The binder covered a mostly helical surface on an FH2 domain-containing protein from Meloidogyne. Two stretches of the target formed this site: a loop of alanines and leucines running into a polar helix, and a second helix with an exposed phenylalanine and methionine flanked by charged residues.

Target sequence: MSFEDEQLSNQLEGWNALPAETLSKIKVIKSDAALLPTQKQELINALIDGLPDKAIDMIPDPPEFNKIPKELKECFKQIFRRKEKFSFKCMKADEMIYTLPDDQKAIFTAFKNSIIVFMGYT

Starting minibinder, 93 residues: MSLREELLEELEEFLEENETPEQLKNNIMEFFDRVEDRFFEEAKEEGGLTRDDQIFYDLMYDFMQDLFNGAIRGDARDRKKEEGFIEKFRKLV

The two are predicted to dock like this:
């Protein structure tokens, strides 16, 4: 395993819990030079929404989540569990984040960005 | 009429019909859903999007996110910024 492969694997450790077939399809989508990053995000989102397991639960919590009430964390994750376009999930997440205290805004913004990286690998 | 010309006309109508932050907040997701659906169908039918379609779509995505974020803050519409976006769209049609 090359050094780059090991670093990518560590960054995407949550992805290893996805079915192998799904990971293969995601790899094909990500390598498709004819697709825009936002199109890749929506196609990957559609694949994840089609799984019986909740992919959002496979993404590691950010370090600062220890300071966040469990109910608030679950409300945020429910936005991404719905079967919807990823753009909608992001808009609803932004609406929720706007209502939060500034320190919590930073934590949930970081988590949203991790989800975006996972879904679009931009 | 091209897809980009149709979508620009629909965008201009949407902006005329949605004056307040509350109207934008309530209606922007449905509007943008239709825009995305049309681009996905065009890409499927044509085996991809042209470069200008890709640029237009990315610009629309950015504009819709900007409008939505302003609306949830309760900001009045920034007509000068919107005109800047509209001019960029016009160069692509």
């Amino acid at each position: 395993m090359s050094f780059e492969d090991e670093q990518l694997s560590n960054q995407l450790e949550g992805w290893n819990a996805l079915p192998a077939e799904t990971l293969s399809k995601i790899k094909v989508i990500k390598s498709d030079a004819a697709l825009l990053p936002t199109q890749k995000q929506e196609l990957i989102n559609a694949l994840i929404d089609g799984l019986p397991d909740k992919a959002i639960d496979m993404i590691p919590d950010p370090p600062e989540f220890n300071k966040i009430p469990k109910e608030l964390k679950e409300c945020f994750k429910q936005i991404f569990r719905r079967k919807e376009k990823f753009s909608f999930k992001c808009m609803k997440a932004d609406e929720m984040i706007y209502t939060l205290p500034d320190d919590q805004k930073a934590i949930f913004t970081a988590f949203k960005n991790s989800i975006i990286v996972f879904m679009g690998y931009t | 009429m091209s897809l980009r010309e149709e979508l620009l006309e629909e965008l201009e109508e949407f902006l005329e019909e949605n004056e307040t932050p509350e109207q934008l907040k309530n209606n922007i997701m449905e509007f943008f859903d239709r825009v995305e659906d049309r681009f996905f169908e065009e890409a499927k039918e044509e085996g991809g999007l042209t470069r200008d379609d890709q640029i237009f779509y990315d610009l629309m995505y950015d504009f819709m996110q900007d409008l939505f974020n302003g609306a949830i803050r309760g900001d009045a519409r920034d007509r000068k910024k919107e005109e800047g976006f509209i001019e960029k769209f016009r160069k692509l049609v």

The binder's helix 2 lay against target Glu42, Lys85 and Phe88, while its helix 3 ran from target Leu36 past Met91 to Tyr98. Each mutant was made from the best binder so far, called the baseline. All structures and outcomes were computed, and nothing was measured in a lab.

## Mutant 1

Glu36Asp with Tyr57Asp was predicted to weaken binding greatly. Binder Glu36 had hydrogen-bonded to target Ser87, and binder Tyr57 had rested on target Leu36 and Thr38. The mutant could not be placed reliably, but aspartate was plausibly too short for the first job and too small and polar for the second.

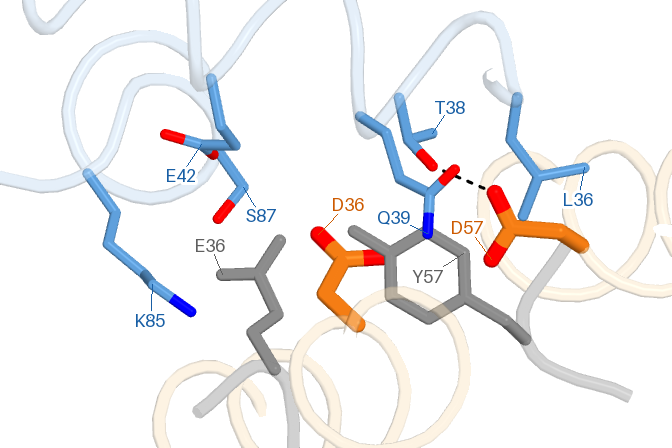
Glu36Asp and Tyr57Asp near target Leu36, Thr38 and Ser87, with old side chains gray, new ones orange and target residues blue. These views use one predicted model apiece and draw its polar contacts as dashes; the text goes by what most predictions agree on, which may be fewer bonds.

## Mutant 2

With Asp33Ser, Ile55Lys and Tyr61Lys on the binder, predicted binding fell far below the baseline. Binder Asp33 had formed a salt bridge with target Lys85, binder Tyr61 had covered target Thr38 and Ser87, and binder Ile55 had no consistent partner. No dependable complex emerged, so lost charge pairing and ring packing were only likely causes.

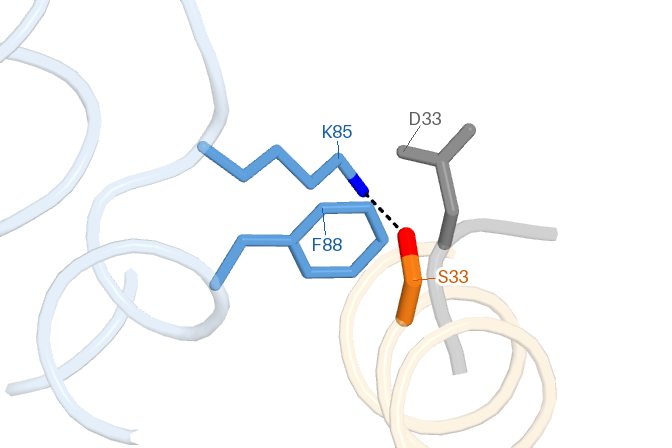
Asp33Ser beside target Lys85 and Phe88.

## Mutant 3

Against the baseline, Phe40Lys with Phe68Ile ranked far lower for predicted binding. The two rings had leaned on target Glu42 and Met91, respectively. Lysine might have paired with that glutamate, but the binder's position became uncertain, suggesting that one or both rings mattered more.

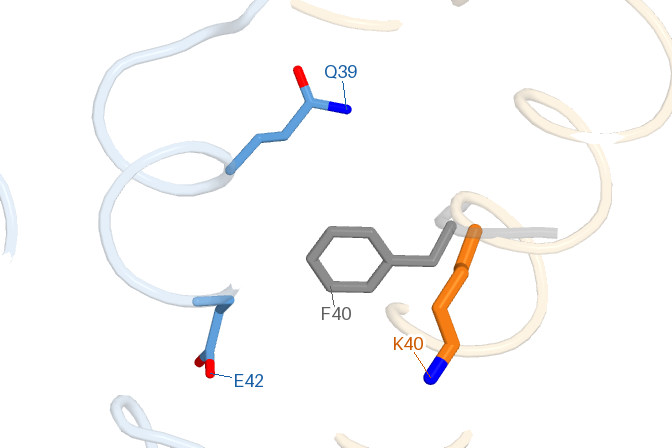
Phe40Lys near target Gln39 and Glu42, with the mutant overlaid on the baseline pose.

## Mutant 4

The computed binding call for Met29Gln, Phe40Arg and Asn69Trp was a large loss. Binder Met29 had nestled among target Phe88, Met91 and Lys92, a largely greasy spot that probably suited glutamine less. With no trustworthy placement, that effect could not be separated from losing binder Phe40 or adding bulk near target Asp94.

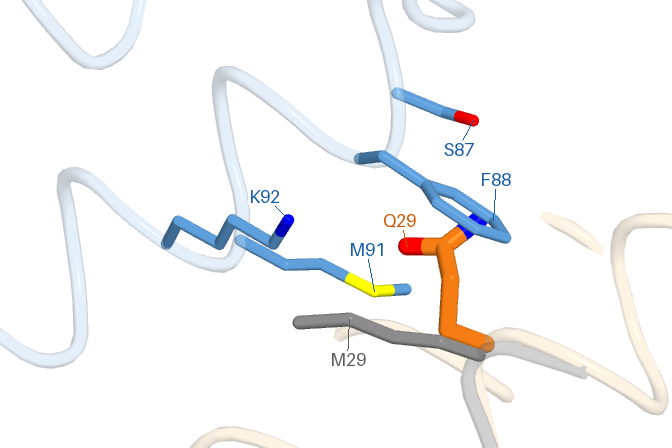
Met29Gln near target Phe88, Met91 and Lys92, with the mutant overlaid on the baseline pose.

## Mutant 5

In the modelled complex, Asp33Glu, Ala43Glu and Tyr57His together were strongly affinity-reducing. The mutations lengthened the salt-bridge partner of target Lys85, put an acid near target Gln39, and shrank the ring that had covered target Leu36 and Thr38. Any of these could have hurt, and the docking was too uncertain to tell.

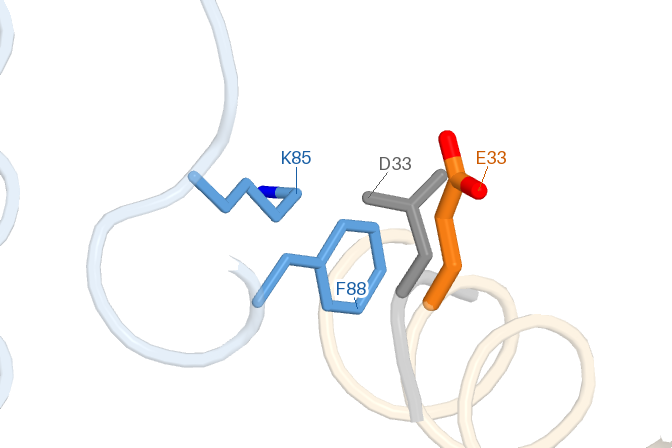
Asp33Glu beside target Lys85 and Phe88.

## Mutant 6

Glu36Gln with Asp37Trp sharply weakened predicted binding. Both binder acids had contacted target Lys85, the second through a salt bridge that tryptophan cannot make. That loss was a reasonable suspect, although there was no reliable structure to confirm it.

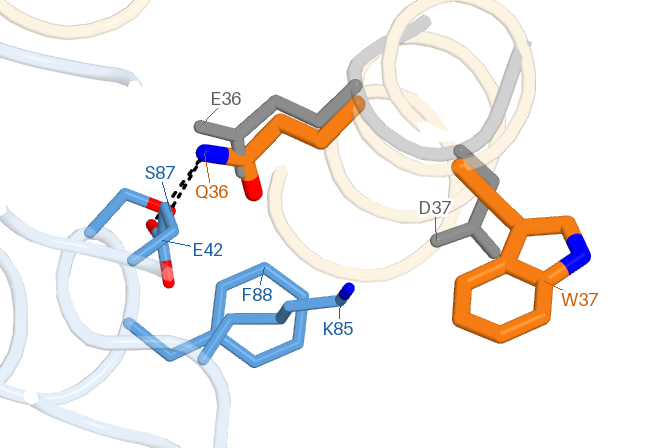
Glu36Gln and Asp37Trp near target Glu42, Lys85 and Ser87.

## Mutant 7

Glu36Gln and Met64Phe on the binder brought predicted binding down from the baseline. Binder Met64 had only grazed target Met91, and a rigid ring may have fitted poorly there. The placement was again doubtful, and neither this mutant nor the previous one tested the glutamine alone.

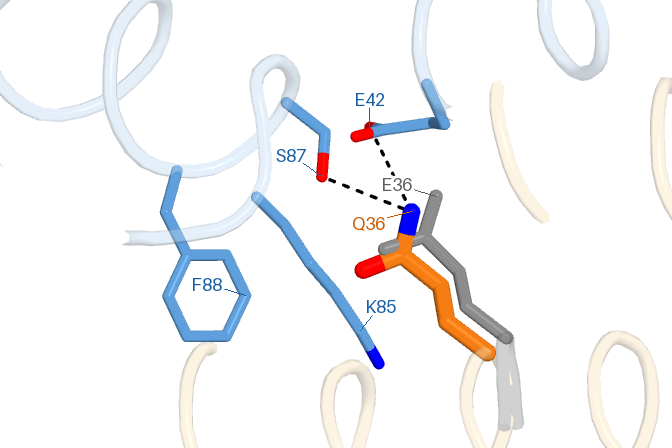
Glu36Gln near target Glu42, Lys85 and Ser87.

## Mutant 8

Compared with the baseline, the mutant carrying Gln65Tyr, Asn69Met and Ile72Val ranked higher for predicted binding. On helix 3, binder Gln65 had simply rested on target Met91. Tyrosine kept that contact and hydrogen-bonded to target Asp94 and the backbone of target Cys90. Binder Met69 settled against target Asp94, which asparagine had hardly reached, and binder Val72 touched target Glu95 and Tyr98, where isoleucine had touched Asp94 and Glu95.

A ring tipped with a hydroxyl seemed well suited to a methionine bordered by an acid, though the tyrosine's share was not isolated. All three mutations were carried forward.

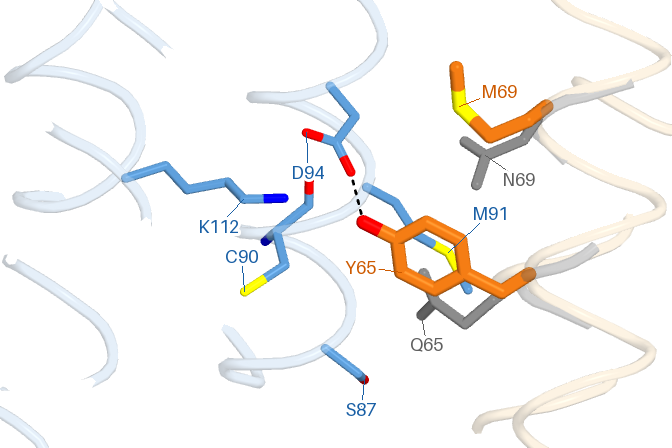
Gln65Tyr and Asn69Met near target Cys90, Met91 and Asp94.

## Mutant 9

For Met29Ile, Asp33Ile and Tyr65Trp, the binding prediction was a large loss. No credible arrangement was found. The mutant gave up a flexible side chain on target Phe88 and Met91, a salt bridge to target Lys85 and the newly gained hydroxyl, any of which might have mattered.

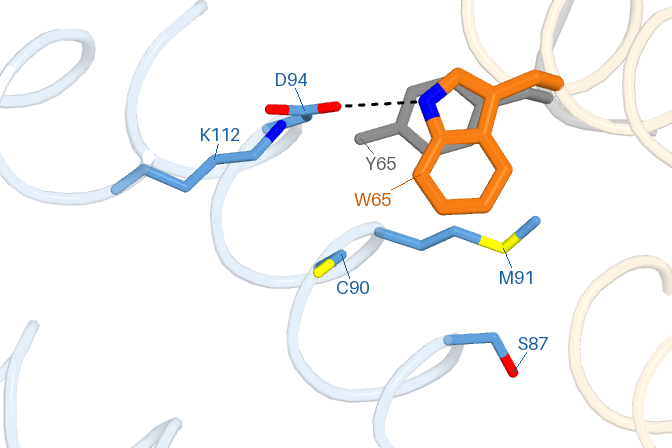
Tyr65Trp near target Cys90, Met91 and Asp94.

## Mutant 10

Phe32Tyr with Phe40Ile was an affinity-reducing change in the modelled complex. Binder Phe32 had just brushed target Ser87, and tyrosine reached target Phe88. However, binder Ile40 lost the old ring's contact with target Glu42, and binder Tyr61 came off target Thr38. The losses apparently outweighed the gain.

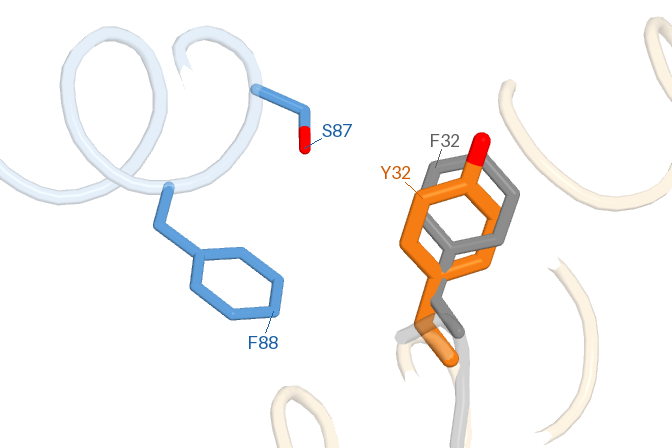
Phe32Tyr beside target Ser87 and Phe88.

## Mutant 11

Asp37Tyr, Phe40Ile and Tyr65Met were predicted to weaken binding. The binder docked differently, with its Tyr37 and Ile40 on target Phe88 and its Met65 on target Ala46. The lost salt bridge to target Lys85 and hydrogen bonds to target Cys90 and Asp94 may have helped set the earlier orientation.

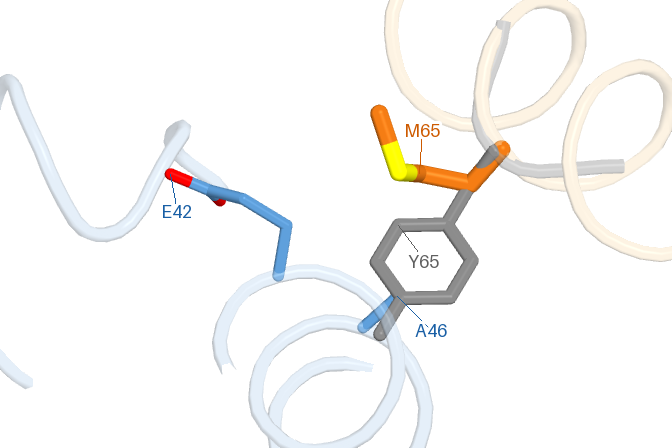
Tyr65Met near target Glu42 and Ala46, with the baseline binder overlaid on the mutant's pose.

## Mutant 12

With Glu36Gln and Phe63Leu on the binder, predicted binding rose above the baseline. There, binder Glu36 had formed a salt bridge with target Lys85 but also sat near the negative target Glu42. Glutamine stayed against the lysine and hydrogen-bonded to target Ser87, while binder Phe32 gained contact with target Met91.

Relief of charge repulsion was a plausible contributor. Still, the same glutamine appeared in mutants 6 and 7, so any benefit depended on its companions or the newer baseline. Binder Leu63 made no lasting target contact but could have acted indirectly. Both mutations were kept.

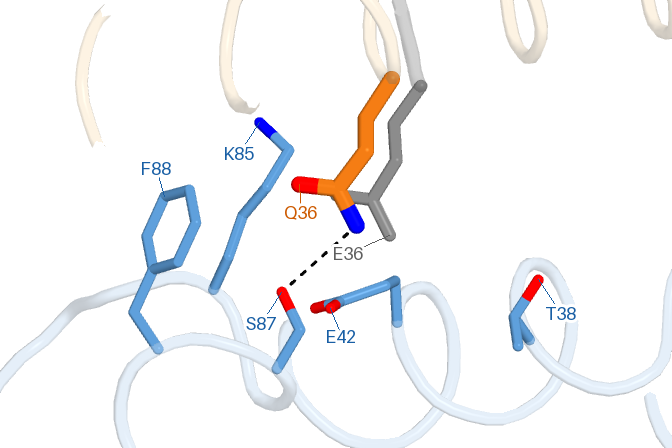
Glu36Gln among target Thr38, Glu42, Lys85 and Ser87.

## Mutant 13

Benchmarked against the baseline, Ala43Leu, Leu49Arg and Phe68Tyr together ranked higher for predicted binding. Binder Ala43 had scarcely met target Gln39, whereas leucine reached target Leu36. In the binder's loop, Leu49 had touched only that same target leucine. Arginine stretched along target Ala34, Leu35 and Leu36 and hydrogen-bonded to the Leu35 backbone. Binder Tyr68 kept the old ring's packing on target Met91 and Glu95 and added a hydrogen bond to the latter.

Binder Phe40, Tyr61 and Met69 also picked up target Thr38, Met91 and Glu95, respectively. Wider coverage and new hydrogen bonds probably both helped, and all three mutations joined the baseline.

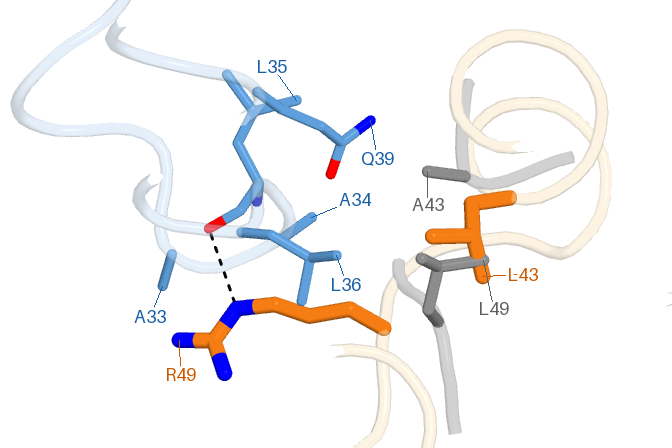
Leu49Arg and Ala43Leu near target Ala34, Leu35, Leu36 and Gln39.

## Mutant 14

The computed call for Met29Leu, Phe32Leu and Tyr61Leu was a loss of binding. All three original side chains had pressed on target Met91. Binder Leu29 held only target Phe88, and the other two leucines merely skimmed the surface. Being hydrophobic was apparently not enough without the reach of methionine or a ring.

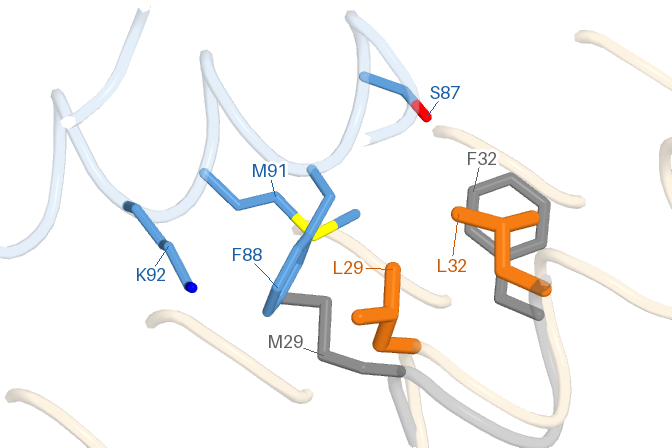
Met29Leu and Phe32Leu near target Ser87, Phe88, Met91 and Lys92.

## Mutant 15

For the complex, Asp33Ser with Phe40Ala was predicted to reduce affinity. Serine stayed against target Phe88 but lost the salt bridge to target Lys85. Alanine largely vacated target Thr38 and Gln39, which the ring had covered. Either loss could explain the drop.

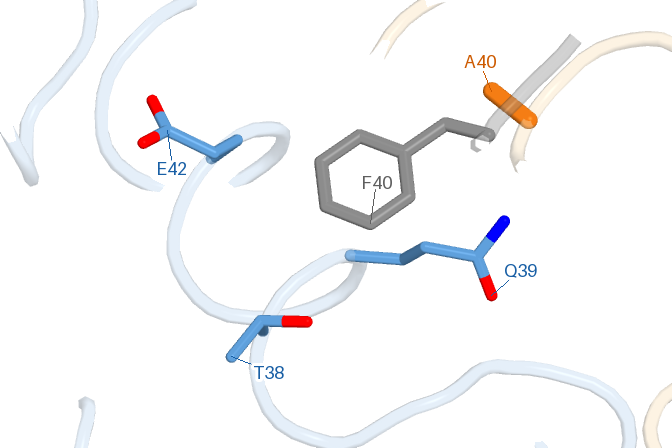
Phe40Ala near target Thr38, Gln39 and Glu42.

## Mutant 16

Asp33Ser with Tyr61Leu weakened predicted binding. The same salt bridge disappeared, and binder Leu61 left target Met91 and hardly reached target Ser87. Binder Met29 and Phe40 also slipped off target Met91 and Thr38, respectively. A new hydrogen bond from binder Gln36 to target Glu42 evidently did not compensate.

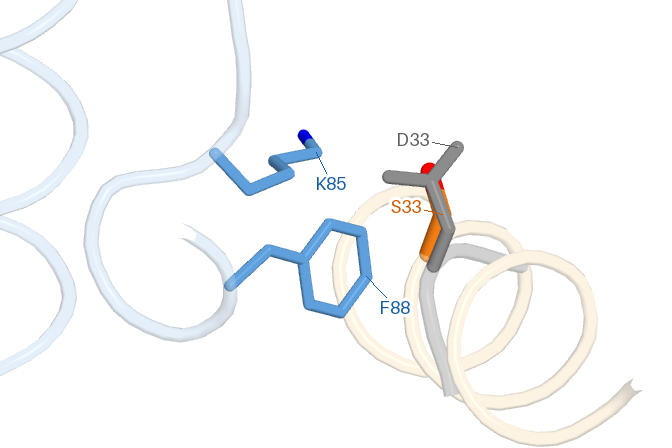
Asp33Ser beside target Lys85 and Phe88.

## Mutant 17

Asp33Ser, Tyr61Leu and Glu82Ile on the binder left predicted binding far below the baseline. Serine touched target Lys85 without pairing charges, leucine again made only glancing contact, and binder Phe32 and Phe40 lost target Met91 and Thr38, respectively. Only Glu82Ile, on helix 4, distinguished this from mutant 16. Neither side chain there engaged the target steadily, so direct contacts did not explain the steeper fall.

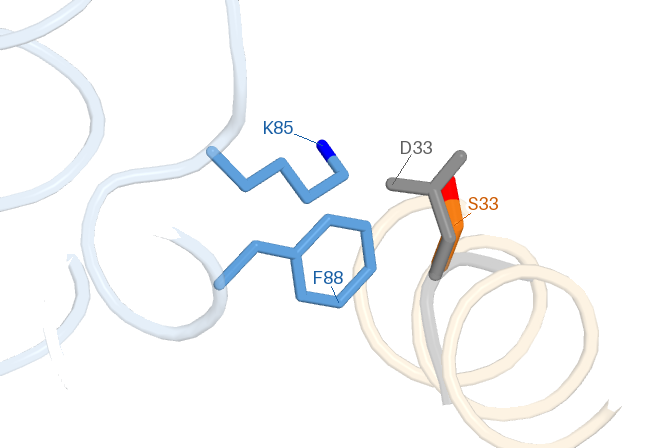
Asp33Ser with target Lys85 and Phe88.

## Mutant 18

Set against the baseline, Met29Phe, Asp33Ser and Phe40Ala ranked lower for predicted binding. Phenylalanine kept methionine's contacts with target Phe88, Met91 and Lys92, but the losses of mutant 15 recurred, and binder Leu43 left target Leu36. The new ring seemed to fit without rescuing the other two mutations.

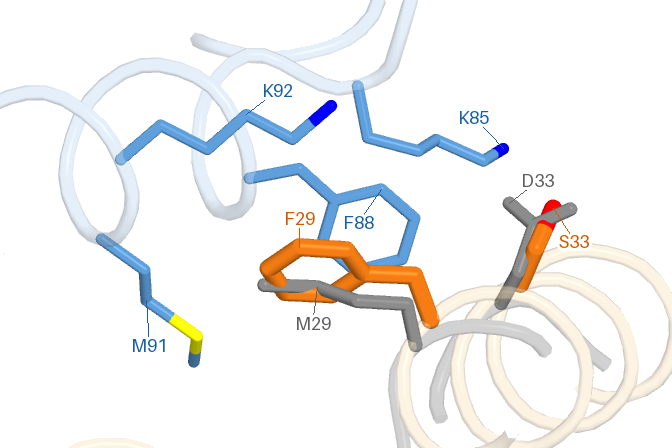
Met29Phe and Asp33Ser near target Lys85, Phe88, Met91 and Lys92.

## What the predictions favored

Mutant 13 was the best design, with a confidently modelled interface and predicted binding far above the start. It carried Glu36Gln, Ala43Leu, Leu49Arg, Phe63Leu, Gln65Tyr, Phe68Tyr, Asn69Met and Ile72Val.

Final sequence: MSLREELLEELEEFLEENETPEQLKNNIMEFFDRVQDRFFEELKEEGGRTRDDQIFYDLMYDLMYDLYMGAVRGDARDRKKEEGFIEKFRKLV

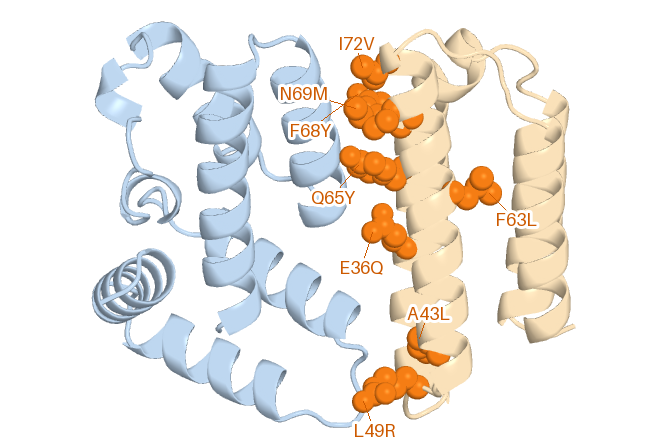
The final complex, with the target pale blue, the binder pale orange and side chains that differ from the start as orange spheres.

Because mutations came in groups, preferences at single positions remained inferences. The predictions favored surrounding target Met91 with long or aromatic side chains: binder Met29, Phe32, Tyr61, Tyr65 and Tyr68. The last two also offered hydroxyls to target Asp94 and Glu95, beside packing from binder Met69 and Val72. Around target Lys85, they favored aspartates at binder positions 33 and 37, with a neutral amide at position 36, where target Glu42 lay close. At the other end, they favored binder Phe40 and Tyr57 on target Thr38, and binder Leu43 and Arg49 along the target loop.

The changes to avoid, by these predictions, were removing the acids at binder positions 33 and 37, replacing the rings at 40, 57 and 61 with smaller or charged side chains, and giving up the hydrogen-bonding tyrosine at 65.